The target is a GNAT family N-acetyltransferase from Actinomycetes, or possibly one domain of it.

Target sequence: MEITRIRKGSTEDIPVILGLLDGAVDWLVSQGRTRQWGTQHWSQRPRAAEVVHRLVKAGDPWIAEIDGFPAGTLTLSEGPGDYIAPLDEPERYIHLLAADHRFTGRGVGSALLAHAAEETRRAGFSLLRVDCYAGDDGKLVAYYERSGFTRTEAFTYGEDRWPGQVLARRV

Starting binder, a 115-residue nanobody: EVQLVESGGGLVQTGDSLRLSCAASGSDISDYAMAWFRQAPGKQRELVARVYYNGKAKYADFAKVRFTISRDTAKQTVYLQMSSLRPEDTAVYYCAVYIWYLEYWGQGTQVTVSS

Computed backbone of the complex, before any changes:
Amino acid sequence: MEITRIRKGSTEDIPVILGLLDGAVDWLVSQGRTRQWGTQHWSQRPRAAEVVHRLVKAGDPWIAEIDGFPAGTLTLSEGPGDYIAPLDEPERYIHLLAADHRFTGRGVGSALLAHAAEETRRAGFSLLRVDCYAGDDGKLVAYYERSGFTRTEAFTYGEDRWPGQVLARRV
Amino acid sequence: EVQLVESGGGLVQTGDSLRLSCAASGSDISDYAMAWFRQAPGKQRELVARVYYNGKAKYADFAKVRFTISRDTAKQTVYLQMSSLRPEDTAVYYCAVYIWYLEYWGQGTQVTVSS
């Protein structure tokens, strides 16, 4: 197995993070999956790029690397975006998970999720949550479930009824 | 493109009640979180109350007892019922809606509470 390193990121990594998100859009589009994140690059959408800046600045970004090459990212924070009701229990929350599809099968996403769980425990929290797109026959939801997450609340979004799912993992 | 229009502000006296309305158009707000914020002159904009699609609400400490946020999805409107108003509540009150991570704001309505 090639070397995988997960390092703490910063706002200086925002171009790398945007590149990983843009690449994820391209990959989803190539698979005919345009409902999750649309068809436009995050970096070409000023409001979306501003969301990335805000989340990274306020949270704890992490970068997974293979042989020094950025292969994936996520950002941990203390709660969901303002569109999801918070819980009374202190928590950590995953945002902006993306992996470079060129490393498919190398466990980049699984390594990032395991890292997020360990960081959550180390920081003294017992609850780690995420929300995700629940369409495409539940592929992404199943991915999180294989990493130890359990479905909690479902939600829908906008006039096209974008299906969303919140998931939780005890750590 | 969602649009928010606040109404119901005005000049009132200490102890009065006032109900603010925020009418939404251009999108169905039933699934979204919505909030009221306020900004007094020379101060930072601050949260007053937020309501989520599941009916839960969150309040700033100053608002917990005296203010109530509610939603009427049939009218596509969110309300802020304010009671026992004080001069310190004088501010421009803004409505916001959250569509995923994106925030959309109304133009605001002035509330002035006189002694």

The target's site spans a helical patch around R47 and R54, a loop from G81 to P86, neighboring H95, and a strand and loop from E153 to W162. Numbering runs sequentially along each chain, without an antibody scheme.

Every binding verdict and structure here comes from prediction, not measurement. Each step makes one or more swaps in the baseline, the best binder so far.

How does Y101F change predicted binding? The binder's Y101, in CDR3, nestles among target V51, L55, G81, Y83 and H95, hydrogen bonding to H95 and, through backbone, to R54. The swap erodes it severely, leaving no reliable bound model. Phenylalanine lacks only the hydroxyl, which suggests that the bond to H95 matters.

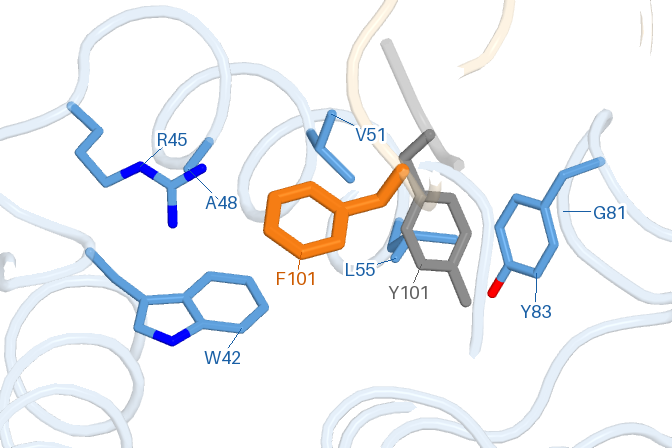
Y101F near target V51, L55 and Y83, with the old side chain gray, the new one orange and target residues blue. Throughout, dashed lines are the polar contacts of just the one model drawn; the text goes by what most predictions agree on, which may be fewer bonds.

Does D31S+N54A sacrifice binding strength? In CDR1, D31 rests on target T156, while N54 in CDR2 just grazes target A85 and E153. Yes, much of the predicted strength is sacrificed, and no convincing complex emerges. These modest contacts do not explain so large a loss, and neither swap can be singled out.

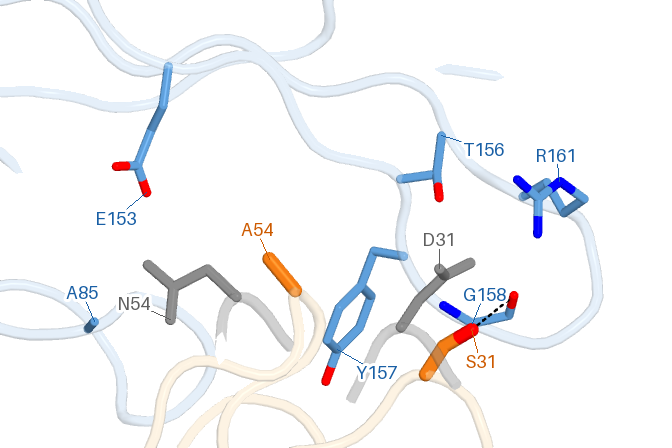
D31S+N54A beside target A85, E153 and T156.

Is it true that Y53H would leave binding unaffected? This CDR2 tyrosine lies against target E153 and F155 and hydrogen bonds to E153. No, predicted binding rises, and Y53H joins the baseline. Histidine keeps the hydrogen bond and the F155 contact but no longer presses on E153, so a smaller polar ring may fit this strand more comfortably.

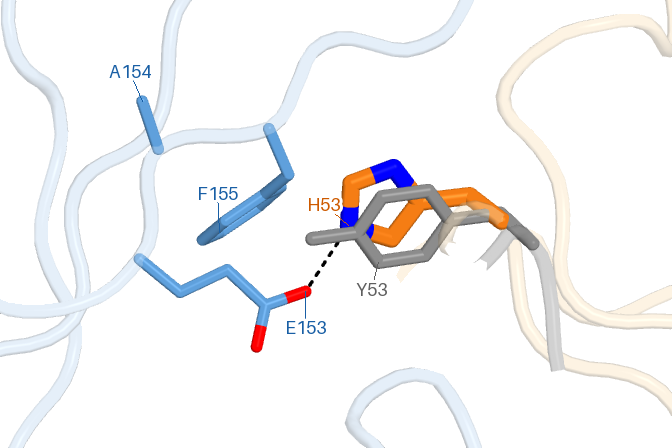
Y53H beside target E153, A154 and F155.

Does Y52D impair binding? Y52, also in CDR2, covers target I84, A85 and P86. Yes, predicted binding is badly impaired, and the binder cannot be placed with confidence. A short, charged aspartate is probably a poor substitute for a broad ring on this nonpolar stretch.

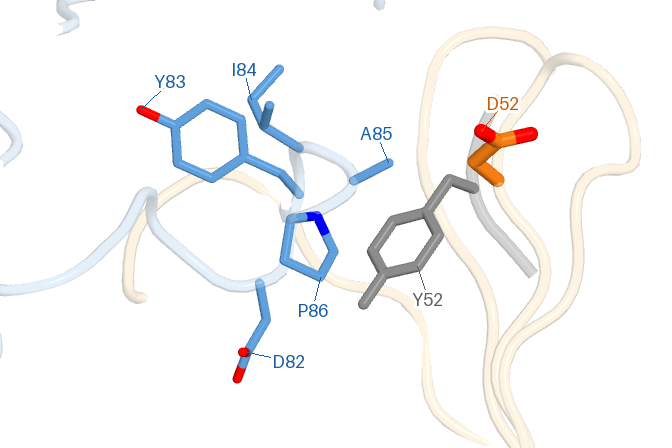
Y52D laid onto the baseline's pose, beside target I84, A85 and P86.

Is Y52G+Y104L affinity-enhancing, affinity-reducing or neutral? Y52 covers that same loop, and Y104 in CDR3 leans on target R47 and hydrogen bonds to it. The pair is predicted to be strongly affinity-reducing, with no dependable pose. Glycine removes the side chain at 52 altogether, a plausible cause, though Y104L may contribute.

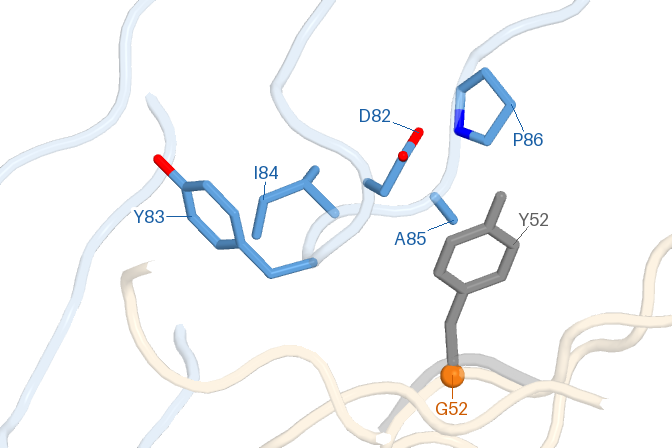
Y52G laid onto the baseline's pose, along target D82 to P86.

Does Y52L, which replaces the ring over target I84 to P86 with a branched side chain, help or hurt? It hurts predicted binding greatly, and the binder's placement is again uncertain. Hydrophobicity alone seems insufficient: the loop may need tyrosine's flat shape or reach.

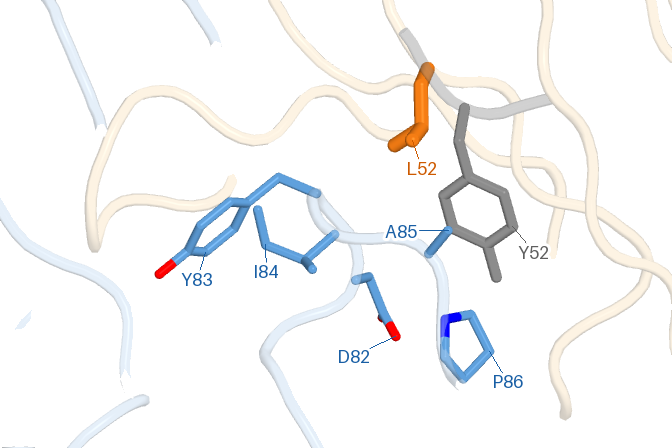
Y52L beside target I84, A85 and P86.

What does D28S do to binding? D28 sits in CDR1 and has no lasting contact with the target. The swap erodes predicted binding and is dropped. Serine makes no lasting contact either, so the contacts leave this loss unexplained.

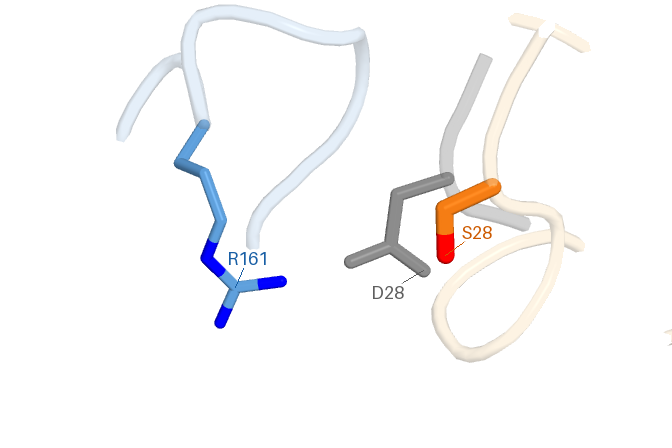
D28S with target R161.

Does W100F give up binding strength? W100 in CDR3 touches target W42, Y83 and Y157 and hydrogen bonds to Y83. No, predicted strength improves, and the swap is kept. Phenylalanine loses W42 and the hydrogen bond, sitting among target Y83, Y157 and W162.

Elsewhere, binder D28 and A33 gain backbone hydrogen bonds to target E159 and Y157 respectively, and binder H53 reaches Y157. Binder D31 and Y32 lose their bonds to target T156 and G158. The smaller ring may let the binder settle differently along the strand.

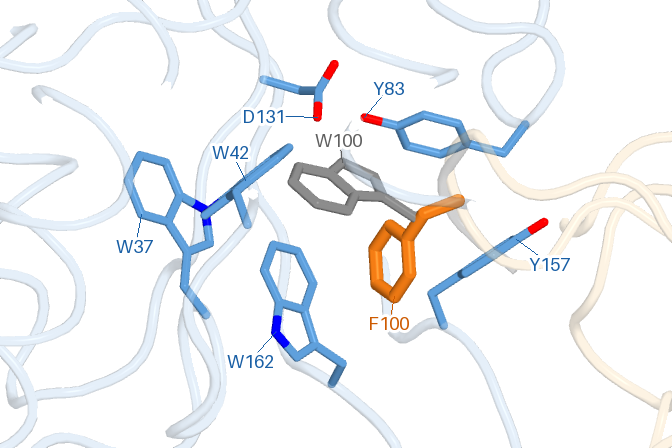
W100F among target W42, Y83, Y157 and W162.

Would D28S leave binding unaffected on this baseline, where D28 has a backbone hydrogen bond to target E159? Yes, predicted binding is essentially unaffected, and the baseline stays. Serine rests against E159 instead, while binder D31 bonds to the backbone of target G158 and binder K58 meets target P86. These gains may offset the lost bond, a reminder that a swap's effect depends on its surroundings.

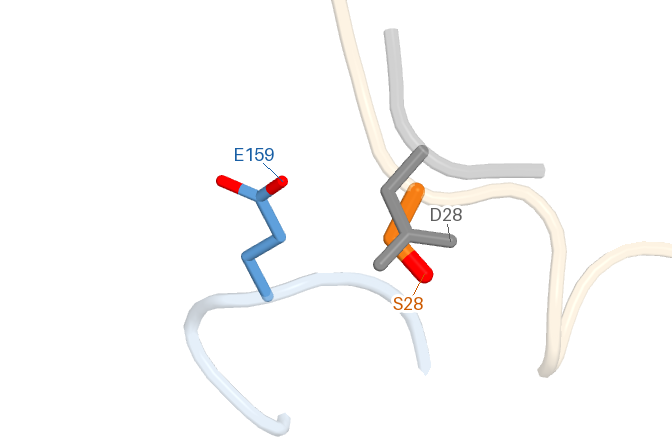
D28S beside target E159.

Does S27R+D31T impair binding? In CDR1, S27 hydrogen bonds to target E159, and D31 now only skims target T156 to G158 and R161. No, it improves predicted binding, and both swaps are carried forward. R27 lies against E159, T31 contacts G158 and hydrogen bonds with its backbone, and binder Y32 gains a bond to the E159 backbone. A more positive CDR1 plausibly suits this acidic loop, but the swaps' shares cannot be separated.

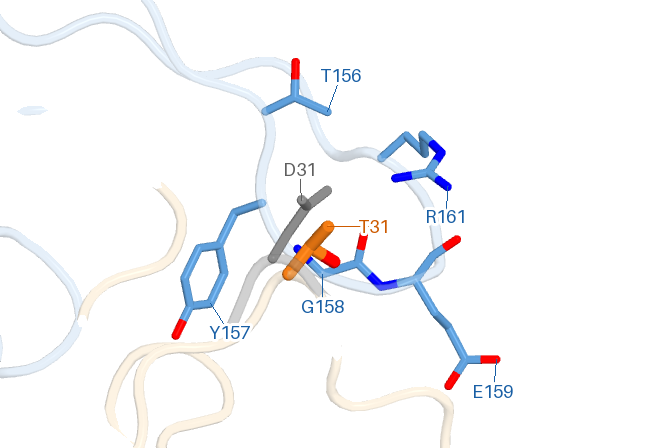
D31T beside target T156, G158 and E159.

Should A33M be classed as affinity-enhancing, affinity-reducing or neutral? This CDR1 alanine touches target Y83 and makes a backbone hydrogen bond to target Y157. It is sharply affinity-reducing in the prediction, which finds no trustworthy complex. There is probably too little room for methionine beside those tyrosines.

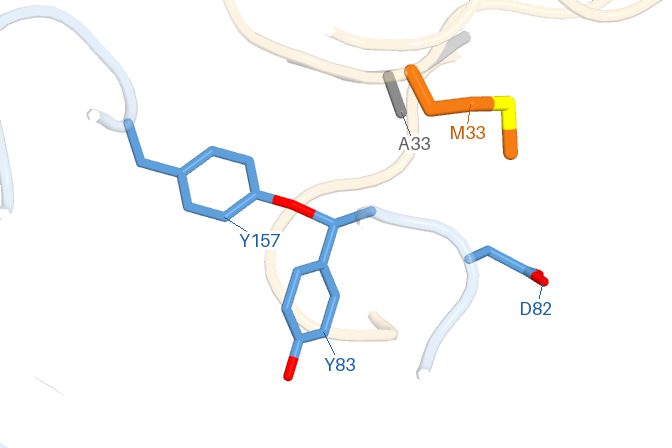
A33M beside target D82, Y83 and Y157.

Does K56P+K58R help or hurt? In CDR2, K56 brushes target A85 and P86, and K58 forms a salt bridge with target D88. Neither: predicted binding is about the same, so the lysines stay. Arginine keeps the bridge, touches P86 and bonds to its backbone, while proline makes no stable contact. Binder Y52 loses its contact with P86, which may cancel any gain.

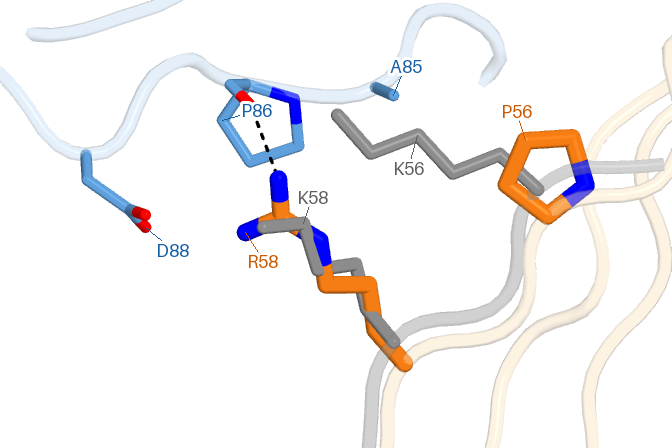
K56P+K58R near target A85, P86 and D88.

How does A57L+Y98H+E103D change binding? A57 in CDR2 has no regular target partner. In CDR3, Y98 touches target D82 and has a backbone hydrogen bond to target Y157. Binder E103 has a backbone bond to target R47 and a salt bridge with R54, but lies near the like-charged D82.

The combination boosts predicted binding and becomes the baseline. H98 keeps its contacts and adds target Y83, while L57 remains unengaged. D103 holds R47 and stays near D82 but loses its salt bridge, as does binder K58. Better packing at 98 might outweigh those losses, though no swap is tested alone.

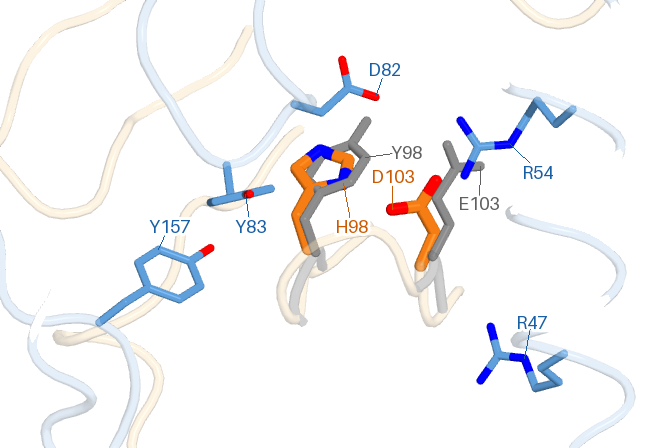
Y98H+E103D among target R47, R54, D82, Y83 and Y157.

Does F100Y sacrifice binding strength? The binder's F100 sits among target Y83, Y157 and W162. Yes, predicted strength falls steeply. Tyrosine retains Y157 and W162 but loses Y83, which both tryptophan and phenylalanine reach. The added hydroxyl may be hard to accommodate, shifting the ring within this aromatic cluster.

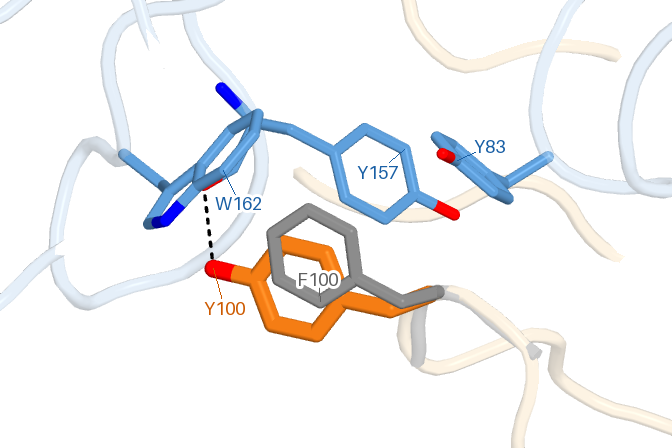
F100Y among target Y83, Y157 and W162.

Is it true that R27L+R50P+Y101R would leave binding unaffected? R27 lies on target E159, R50 in CDR2 forms a salt bridge with target D82, and Y101 sits between the target's helix, Y83 and H95. No, predicted binding drops a long way, with no credible pose. Losing the charge pair, straining the backbone with proline or putting arginine in a largely nonpolar pocket could each be responsible.

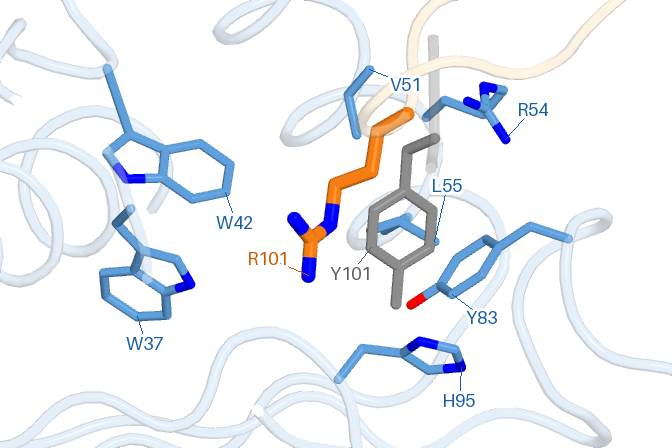
Y101R laid onto the baseline's pose, near target V51, L55, Y83 and H95.

Does Y52N+H53F+N54Q impair binding? In CDR2, Y52 now spans target Y83 to P86, H53 touches target F155 and Y157, and N54 hardly reaches target E153. Yes, predicted binding is heavily impaired, and the complex is unresolved. Losing Y52 fits the earlier results, but the other swaps may add to the damage.

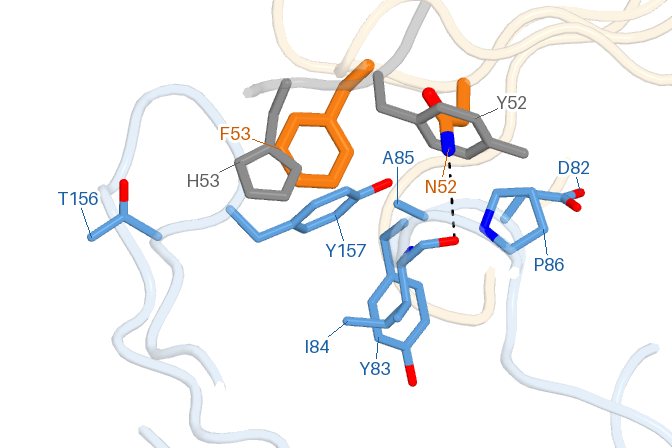
Y52N+H53F near target Y83 to P86 and Y157.

Does R50N+Y52D enhance affinity, reduce it or count as neutral? R50 pairs with target D82, and Y52 covers the adjoining target residues Y83 to P86. It greatly reduces predicted affinity, leaving no reliable arrangement. Besides stripping away the ring, it removes a positive charge and adds a negative one near D82, which probably repels this loop.

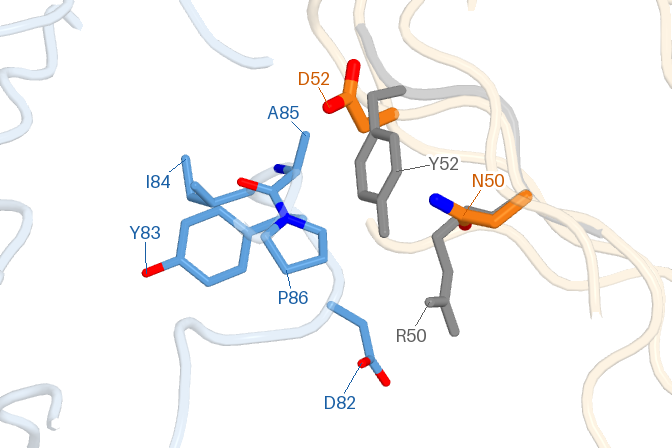
R50N+Y52D laid onto the baseline's pose, along target D82 to P86.

The best design is S27R+D31T+Y53H+A57L+Y98H+W100F+E103D, predicted to bind far better than the start, with a confidently modelled interface.

Final sequence: EVQLVESGGGLVQTGDSLRLSCAASGRDISTYAMAWFRQAPGKQRELVARVYHNGKLKYADFAKVRFTISRDTAKQTVYLQMSSLRPEDTAVYYCAVHIFYLDYWGQGTQVTVSS

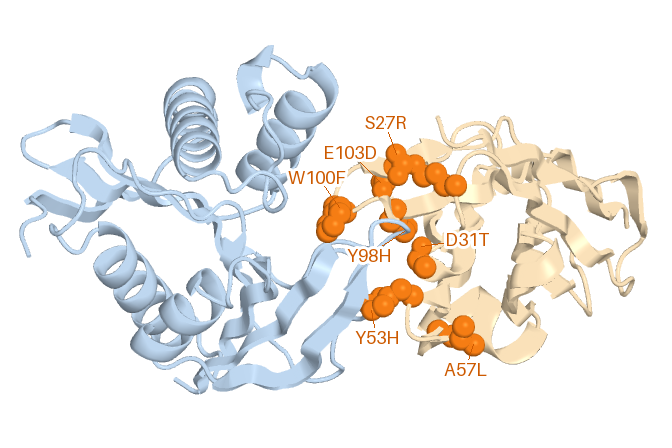
The final complex, with the target pale blue, the binder pale orange and side chains that differ from the start as orange spheres.

The predictions favor a binder that surrounds target Y83 and Y157 with well-fitted rings. On the binder, that means tyrosine at 101, with its hydroxyl available to target H95, and tyrosine at 52 across the target's Y83 to P86 loop. Position 100 does best with phenylalanine, ahead of tryptophan and far ahead of tyrosine. Position 53 prefers histidine to tyrosine, and 33 appears to need something small like alanine.

Evidence for the surrounding positions comes from combined swaps and is less certain. It favors R27 and T31 along target G158 and E159, R50 opposite target D82, H98 against target D82 and Y83, and D103 and Y104 at target R47. The predictions argue against replacing binder Y52, enlarging A33, removing the hydroxyl at 101 or adding one at 100.